The target is a peptidase S26 domain-containing protein from Pentapetalae.

Target sequence: MQVLGPSMLPTLNITGDVVLVEHLSHRIGKLGSGDLVLVRSPLDPNRTLTKRIVAMEGDRVTLSLDPTRSFSSRSLVVPKGHVWIQGDNLYVSRDSRHFGPLPYGLIEGKVFMRVWPPNSFGLLG

Starting binder sequence: DKNRELIMKLAAEIMRLIESKPGGPDEEIPKEIQKMLNKALDYMKKKDPNFPRDQFKVIRFGSDGDYDSDDDDDDDD

Here is the predicted structure of the unmutated complex.
């Protein structure tokens, strides 16, 4: 088994998952916080990432800046035309905490269902 | 939403078929499911030309190049 991208653990396995994706043609009104999305990487246009939307444009996000995690945080408002995405794995994910808000145009689709493995069959998001 | 419900029912039937037969190696089962789902989606388009086949993709994670790129080497600080 090849282990190559743990950022959505435990929600998605690194290998073996089969999912259904709906290409939304950038219909922003159908996306919301909690949705799993395929996005074009802003750091490498040849790469596609799977992340979760955690905030929509106009929402405030709070960032923990201190390794101790207790009392150092900043907040920002997600700009118009952008979303804030994060991986479900708190320890291993390069996402909006690293490259900032993601433009809508880089969202390629919504991962809405897992078909395999069978013990995880069902809707996502 | 009707299309998502139809696809969900179709996927459930495919899962029942896969669980009822002796499988090959475990690494081949996701490939077979992907193939069956794609064929089933194609069939839905044949039966109903208004089915938005092009709006749906079947993705298999862990195949060559279909993984999350979080360990990108560009993060050399």
């Amino acid at each position: 088994m090849q282990v190559l991208g743990p950022s959505m653990l435990p929600t998605l396995n690194i290998t073996g998952d089969v999912v259904l994706v709906e290409h939304l043609s950038h219909r922003i009104g159908k996306l919301g916080s909690g949705d799993l999305v395929l996005v074009r990487s802003p750091l490498d246009p040849n790469r596609t990432l799977t992340k979760r939307i955690v905030a929509m444009e106009g929402d405030r996000v709070t960032l923990s800046l201190d390794p101790t995690r207790s009392f150092s945080s900043r907040s920002l408002v997600v700009p118009k035309g952008h979303v804030w995405i994060q991986g479900d794995n708190l320890y291993v994910s390069r996402d909006s905490r690293h490259f900032g808000p993601l433009p809508y145009g880089l969202i390629e689709g919504k991962v809405f269902m897992r078909v395999w493995p069978p013990n995880s069959f069902g809707l996502l998001g | 939403d009707k299309n998502r419900e139809l696809i969900m029912k179709l996927a459930a039937e495919i899962m029942r078929l896969i669980e009822s037969k002796p499988g090959g190696p475990d690494e081949e089962i996701p490939k077979e499911i992907q193939k069956m789902l794609n064929k089933a989606l194609d069939y839905m388009k044949k039966k109903d030309p208004n089915f938005p086949r092009d709006q749906f993709k079947v993705i298999r994670f862990g195949s060559d190049g279909d993984y999350d790129s979080d360990d990108d080497d560009d993060d050399d600080d």

All structures and binding outcomes here are computed predictions, and none has been tested by experiment.

Design 1 applies F56R+K57N+F61I to the strand of the starting binder, the first parent. F56 rests against target E22 and F112, K57 pairs through its backbone with target V21, and F61 makes backbone hydrogen bonds to target G16 and D17 while contacting V19. Predicted binding is greatly reduced. The model cannot place the variant reliably, so its contacts are unknown. Removing both aromatic rings may deprive the strand of its anchors, and asparagine is a poor strand former, but these effects cannot be separated.

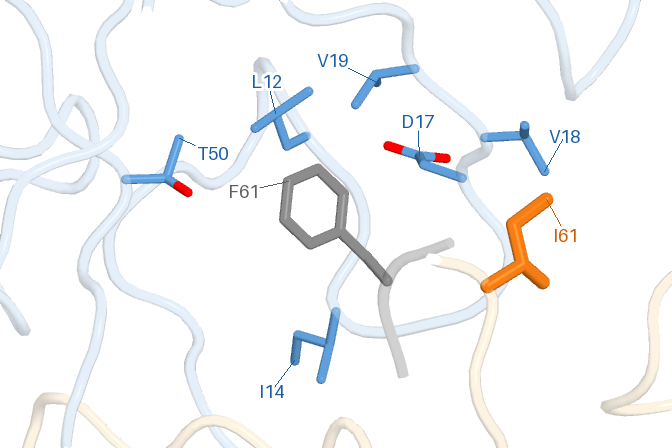
F61I laid onto the parent's pose, with the old side chain gray, the new one orange and target residues, including L12, D17 and V19, blue. Only one of the repeated predictions is pictured each time, with dashes for its possible hydrogen bonds; a bond that most other predictions lack is treated as absent in the text.

Design 2 is R4Q+D72Q+D74Q. R4, in the binder's first helix, forms a salt bridge with target E22 and lies against F112, close to the like charge of K110. D72 and D74, in the acidic tail, only graze target R47 and R94. Predicted binding is unchanged. Q4 hydrogen-bonds to target E22 and keeps the F112 contact, while the tail glutamines find no steady partner. The salt bridge seems dispensable, perhaps because its loss also relieves repulsion.

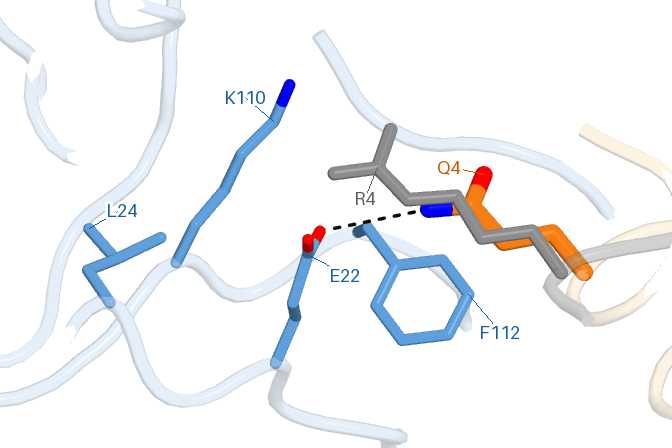
R4Q beside target E22, K110 and F112.

Design 3, Y67I, replaces a binder loop residue that brushes target L4. It ranks level with the parent. I67 makes no lasting contact, suggesting that the tyrosine contributes little.

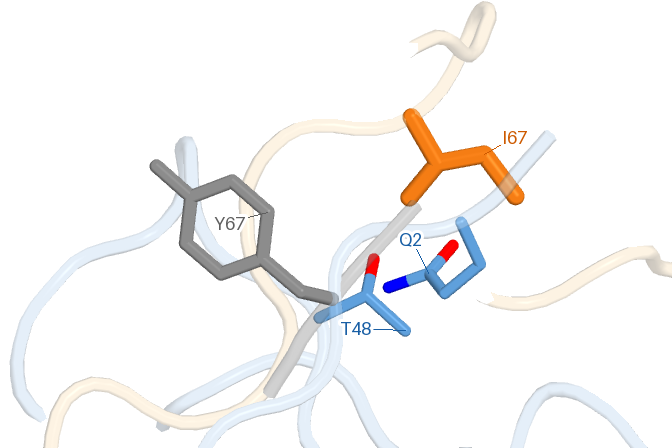
Y67I near target Q2 and T48, with the parent laid onto the new pose.

Design 4 carries L37F in the second helix, where the leucine contacts target V115. The variant is a poorer predicted binder. F37 meets target L20 instead, and the pose shifts: binder I7, I18 and E19 gain contacts while R4 leaves target E22 and F112. The rigid ring may not fit where leucine sits, forcing the helices to settle differently.

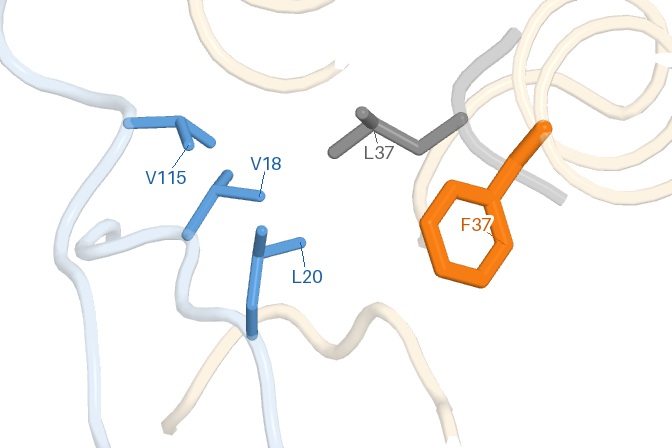
L37F among target V18, L20 and V115.

In design 5, D26E lengthens a second-helix side chain that has no steady target contact. Predicted binding stays the same. Glutamate likewise engages nothing and preserves the charge, so the interface has little reason to respond.

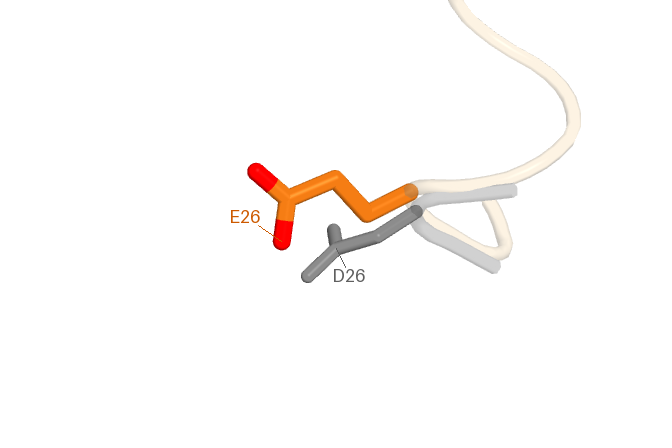
D26E, with no target residue close enough to draw.

Design 6 combines L37F+F61W+D64E. In the parent, L37 touches target V115, F61 lies on target D17 and V19, and loop residue D64 has no regular partner. By the model, this design is less likely to bind. W61 retains the backbone pairing and reaches target L12, L38, T50 and V111, while E64 skims target Q2. F37 again moves to target L20, with the same rearrangement as in design 4. L37F could therefore explain the decline, leaving the tryptophan's own effect uncertain.

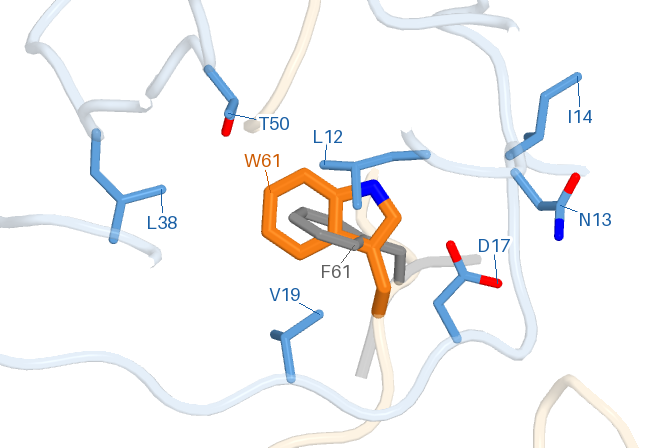
F61W surrounded by target L12, D17, V19, L38 and T50.

Design 7, F56Y, adds a hydroxyl to the strand ring that lies against target E22 and F112. Predicted binding is improved. Y56 has the same neighbors and no new hydrogen bond appears, so the contacts do not explain the gain. Tyrosine may suit a site bordered by both an aromatic ring and a carboxylate. This design becomes the parent.

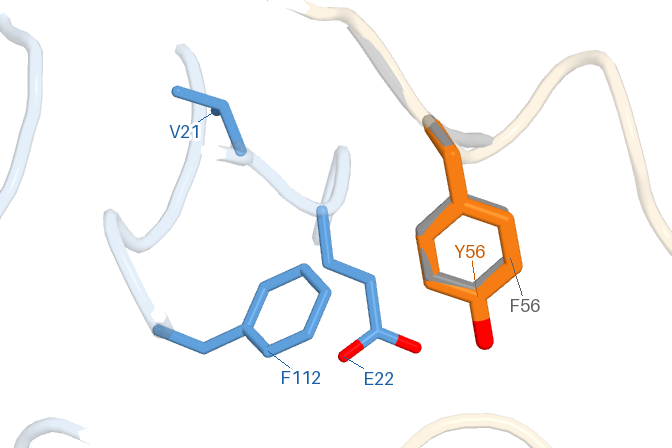
F56Y next to target V21, E22 and F112.

Design 8 adds M8F+D26E+K57T. M8, in the first helix, nestles against target M113, F121 and L123; D26 is away from the target; and K57 pairs with the backbone of target V21. The combination ranks higher. F8 occupies the same hydrophobic patch, which a rigid ring may fill more fully. T57 keeps the pairing and both contacts and hydrogen-bonds to target H23, while binder V58 now meets target L20. Threonine's β-branching also favors strands. D26E made no difference alone, so the gain probably comes from M8F, K57T or both. All three substitutions pass into the new parent.

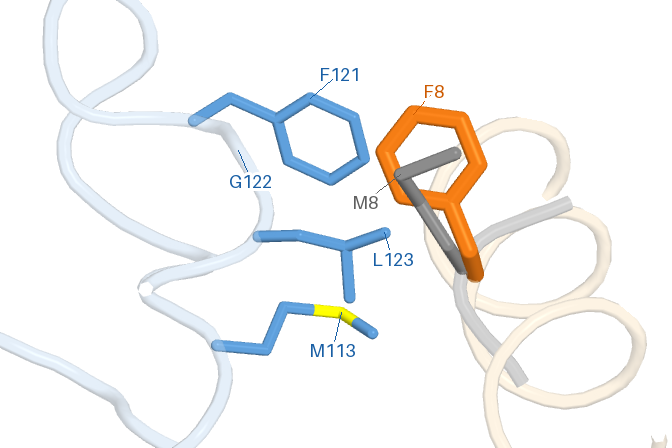
M8F against target M113, F121 and L123.

Design 9 makes E19M in the first helix, where the glutamate just reaches target P118. Its rank is essentially unchanged. M19 lies against target W116 and P118, but this rim of the patch may be too exposed to reward added hydrophobic contact. The parent keeps E19.

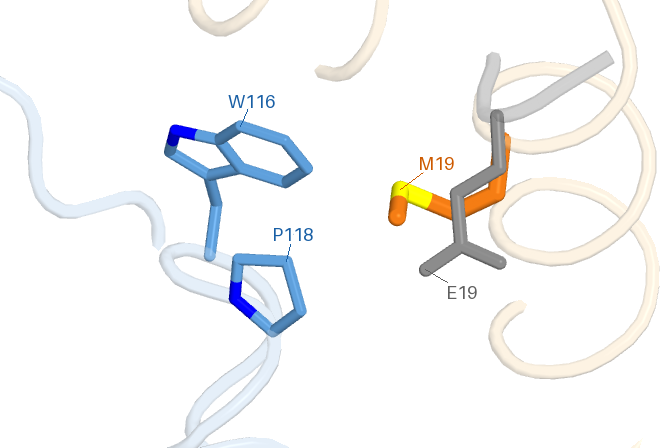
E19M beside target W116 and P118.

Design 10 is E5K+Y56I+D70N. E5 grazes target L123, and Y56 contacts target E22 and F112. In this parent, tail residue D70 forms a salt bridge with target K51, hydrogen-bonds to S7 and engages the backbone of S93 and R94. Predicted binding is reduced. K5 has no steady contact, I56 only brushes target V21 and H23, and N70 trades the aspartate's network for a backbone hydrogen bond to target R47. Losing either the ring or the charged anchor could be responsible.

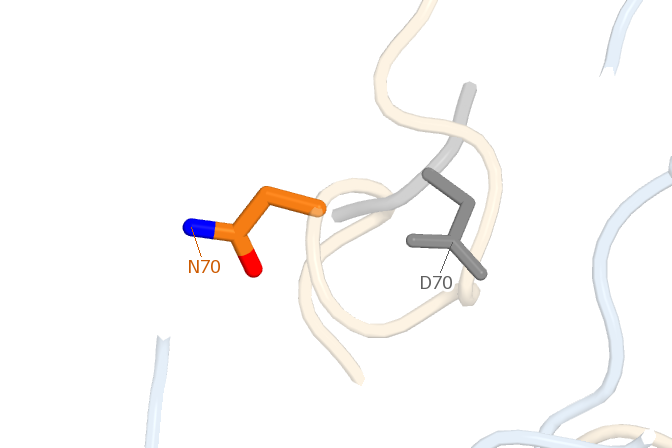
D70N, with the parent laid onto the new pose and no target residue near enough to draw.

Design 11 alters the loop and tail with S63Q+D70Q+D71Y. S63 lightly touches target M1, I14 and T15, D70 holds its network around target S7 and K51, and D71 contacts target P6. The model finds it about as likely to bind as the parent. Q63 remains peripheral and Q70 loses the network, while Y71 lies on target V3 and hydrogen-bonds to T50. Either the tyrosine compensates, or the D70 network matters less than its appearance suggests.

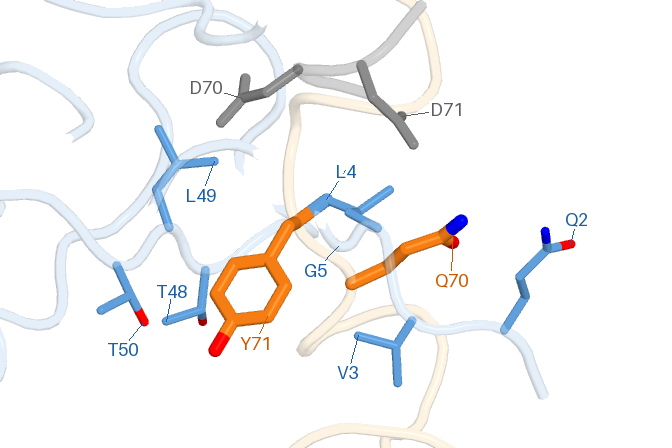
D70Q and D71Y near target Q2, V3, T48 and T50, with the parent laid onto the new pose.

Design 12 brings R4W+F8W+P30S to the helices. R4 rests on target F112, F8 on target M113, F121 and L123, and P30 on target G16 and W116. It ranks lower. W4 adds target L123 and W8 adds G122, but S30 leaves W116, and binder I7 and V58 lose their contacts with target F112 and L20. The tryptophans may crowd the interface, or serine may poorly replace proline's nonpolar ring.

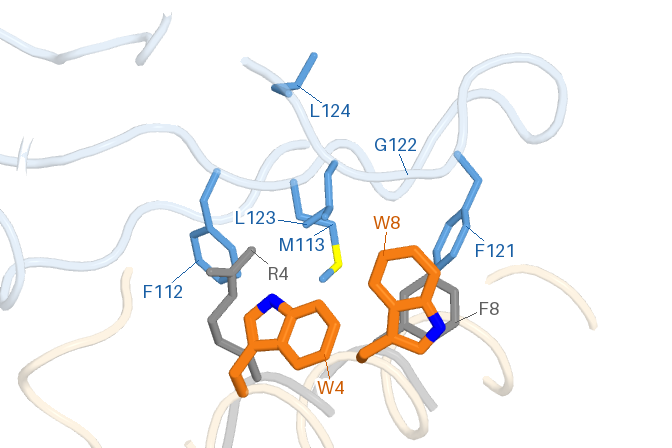
R4W and F8W over target F112, M113, F121 and L123.

Design 13 is A11V+D70N+D76E. A11, in the first helix, sits against target F121, D70 bridges to target K51, and D76 has no fixed partner. The result is a poorer predicted binder. V11 extends to target M113 and V115, while binder M15 loses target F121. N70 touches only target R47, and E76 stays free. Valine, bulkier and less suited to helices than alanine, may wedge the surfaces apart, although D70N also appeared in the lower-ranked design 10.

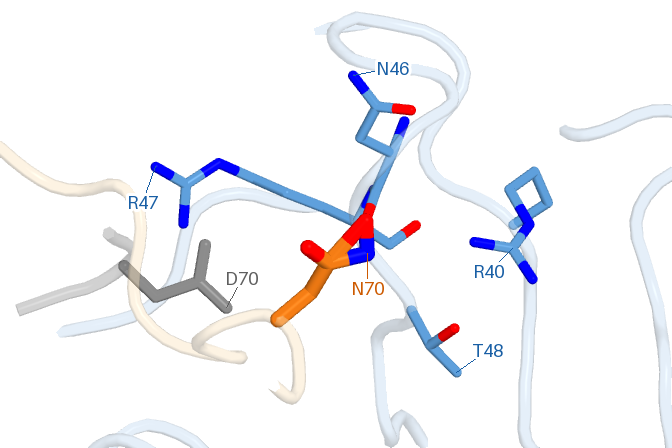
D70N near target R40, R47 and T48, with the parent laid onto the new pose.

Design 14 carries F8Y+D76E+D77P. F8 covers target M113, F121 and L123, whereas the terminal aspartates make no steady contact. Predicted binding is unaffected. Y8 keeps the same partners, so the patch appears to tolerate a hydroxyl. P77 remains free, and E76 forms a salt bridge with target R94, which may be worth little on an exposed, flexible tail.

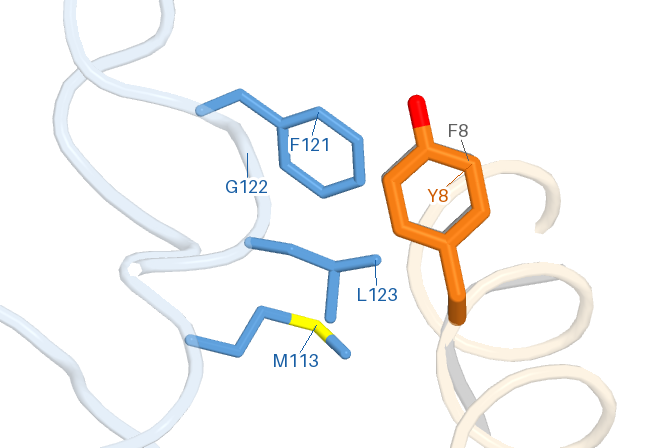
F8Y against target M113, F121 and L123.

Design 15, R60Y, changes a strand residue that contacts target M1 and V18 and pairs with the backbone of Q2. It is less likely to bind, by the model. Y60 keeps those side-chain contacts and adds target G16, but the Q2 pairing disappears. Binder P30 loses target G16, and binder I7 and V58 also lose contacts. The ring may intrude where the flexible arginine leaves room for the second helix.

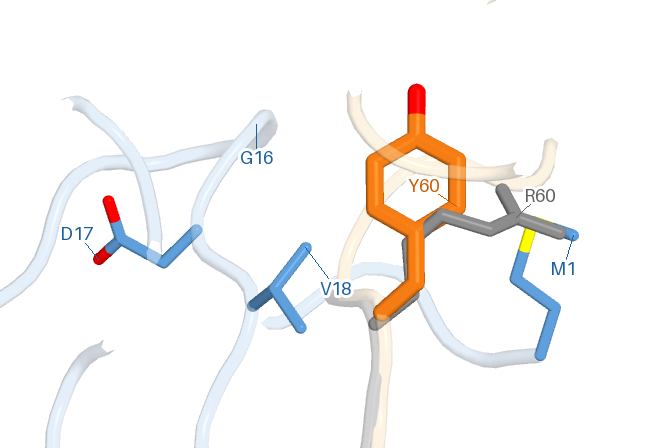
R60Y among target M1, G16 and V18.

Design 16 is R4Y+F61W+Y67W. R4 lies on target F112, F61 is enclosed by target Q2, L4, L12, D17 and V19, and Y67 skims target V3 and R47. The variant ranks below the parent. Y4 keeps target F112 and hydrogen-bonds to E22, while W67 has no steady contact. W61 gains target T50 but loses Q2 and L4. Tryptophan may be too large for this site, though it is never tested alone.

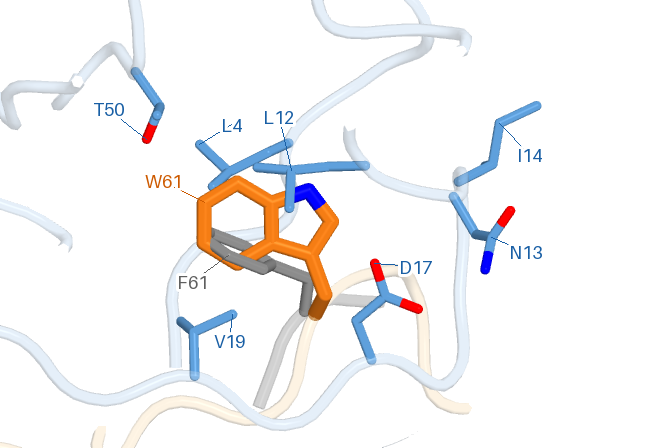
F61W among target L4, L12, D17, V19 and T50.

Design 17 combines L37M+Q55N+Y67M. L37 contacts target V115, Q55 hydrogen-bonds to target R27 and the backbone of H23, and Y67 only brushes the target. Predicted binding holds steady. The shorter N55 keeps the backbone bond but loses target R27, and M67 settles on target V3. M37 reaches target L20 without giving up V115, suggesting that a flexible chain adapts where phenylalanine does not.

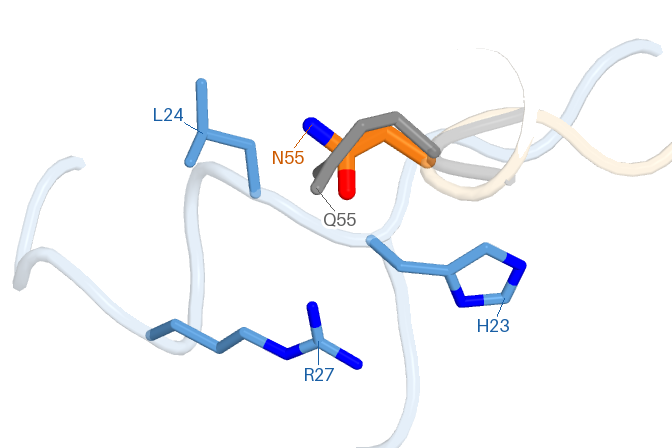
Q55N beside target H23, L24 and R27.

Design 18, I14V, shortens a first-helix residue with no steady target contact. It is neither a better nor a poorer predicted binder. V14 also stays clear of the target, and the binder apparently tolerates losing a methyl group here.

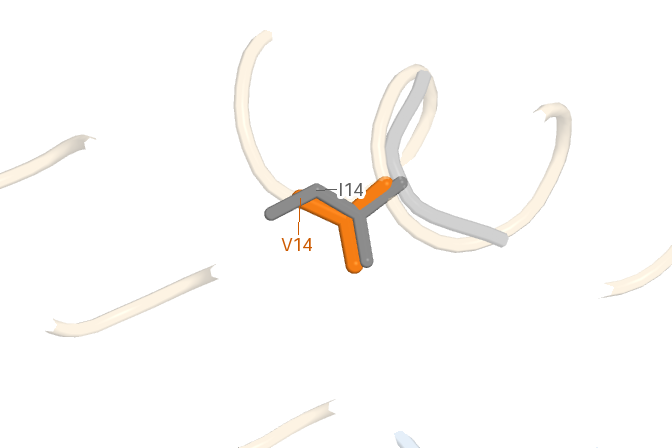
I14V, with no target residue within drawing range.

Design 19 is E5P+D74S+D76N. E5 just touches target L123, and neither tail aspartate has a regular partner. It ranks alongside the parent. P5 makes no steady contact, and may be tolerated because it lies near the start of the helix. S74 pairs with the backbone of target V3, and N76 rests on the same residue. The tail seems able to adopt different arrangements with little consequence.

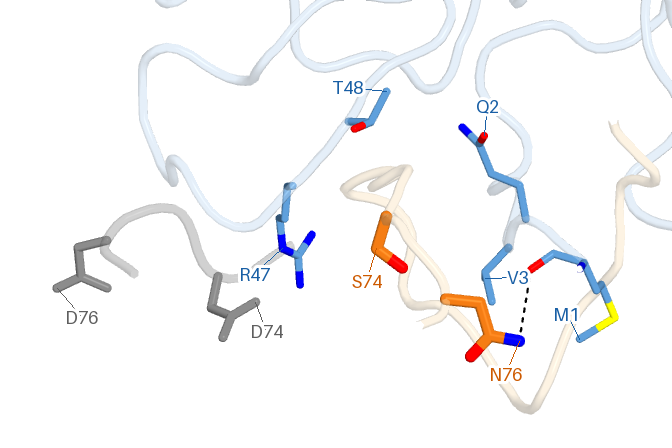
D74S and D76N near target M1, Q2, V3 and R47, with the parent laid onto the new pose.

The best overall is design 8, carrying M8F+D26E+F56Y+K57T. It is a far better predicted binder than the starting sequence, and its interface is modeled with confidence.

Final binder sequence: DKNRELIFKLAAEIMRLIESKPGGPEEEIPKEIQKMLNKALDYMKKKDPNFPRDQYTVIRFGSDGDYDSDDDDDDDD

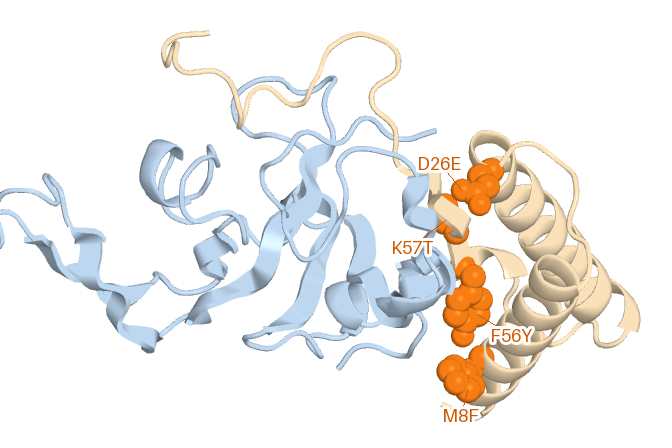
The final complex, with the target pale blue, the binder pale orange and the side chains that differ from the start as orange spheres.

Against this target, the predictions favor a binder that pairs a strand with target G16 to H23 and covers the neighboring hydrophobic surface with helices. On the binder strand, they favor tyrosine at 56 against target E22 and F112, threonine at 57 beside target H23, aliphatic residues at 58 and 59, arginine over tyrosine at 60, and phenylalanine at 61. On the helices, they favor phenylalanine or tyrosine at 8 against target M113, F121 and L123, small alanine at 11, and leucine or methionine at 37 against target V115. Binder M15, I18, I29, P30 and I33 provide nonpolar cover for target W116. Several of these preferences rest on combined substitutions or modeled contacts alone.

The clearest substitutions to avoid, by the model, are L37F and R60Y. Removing the rings at 56 and 61, placing tryptophan at 4, 8 or 61, and introducing A11V, P30S or D70N also accompany lower ranks, though only in combinations. Extra contacts at the rim or along the acidic tail bring no predicted gain, and the model favors a close fit at the central sites over added bulk.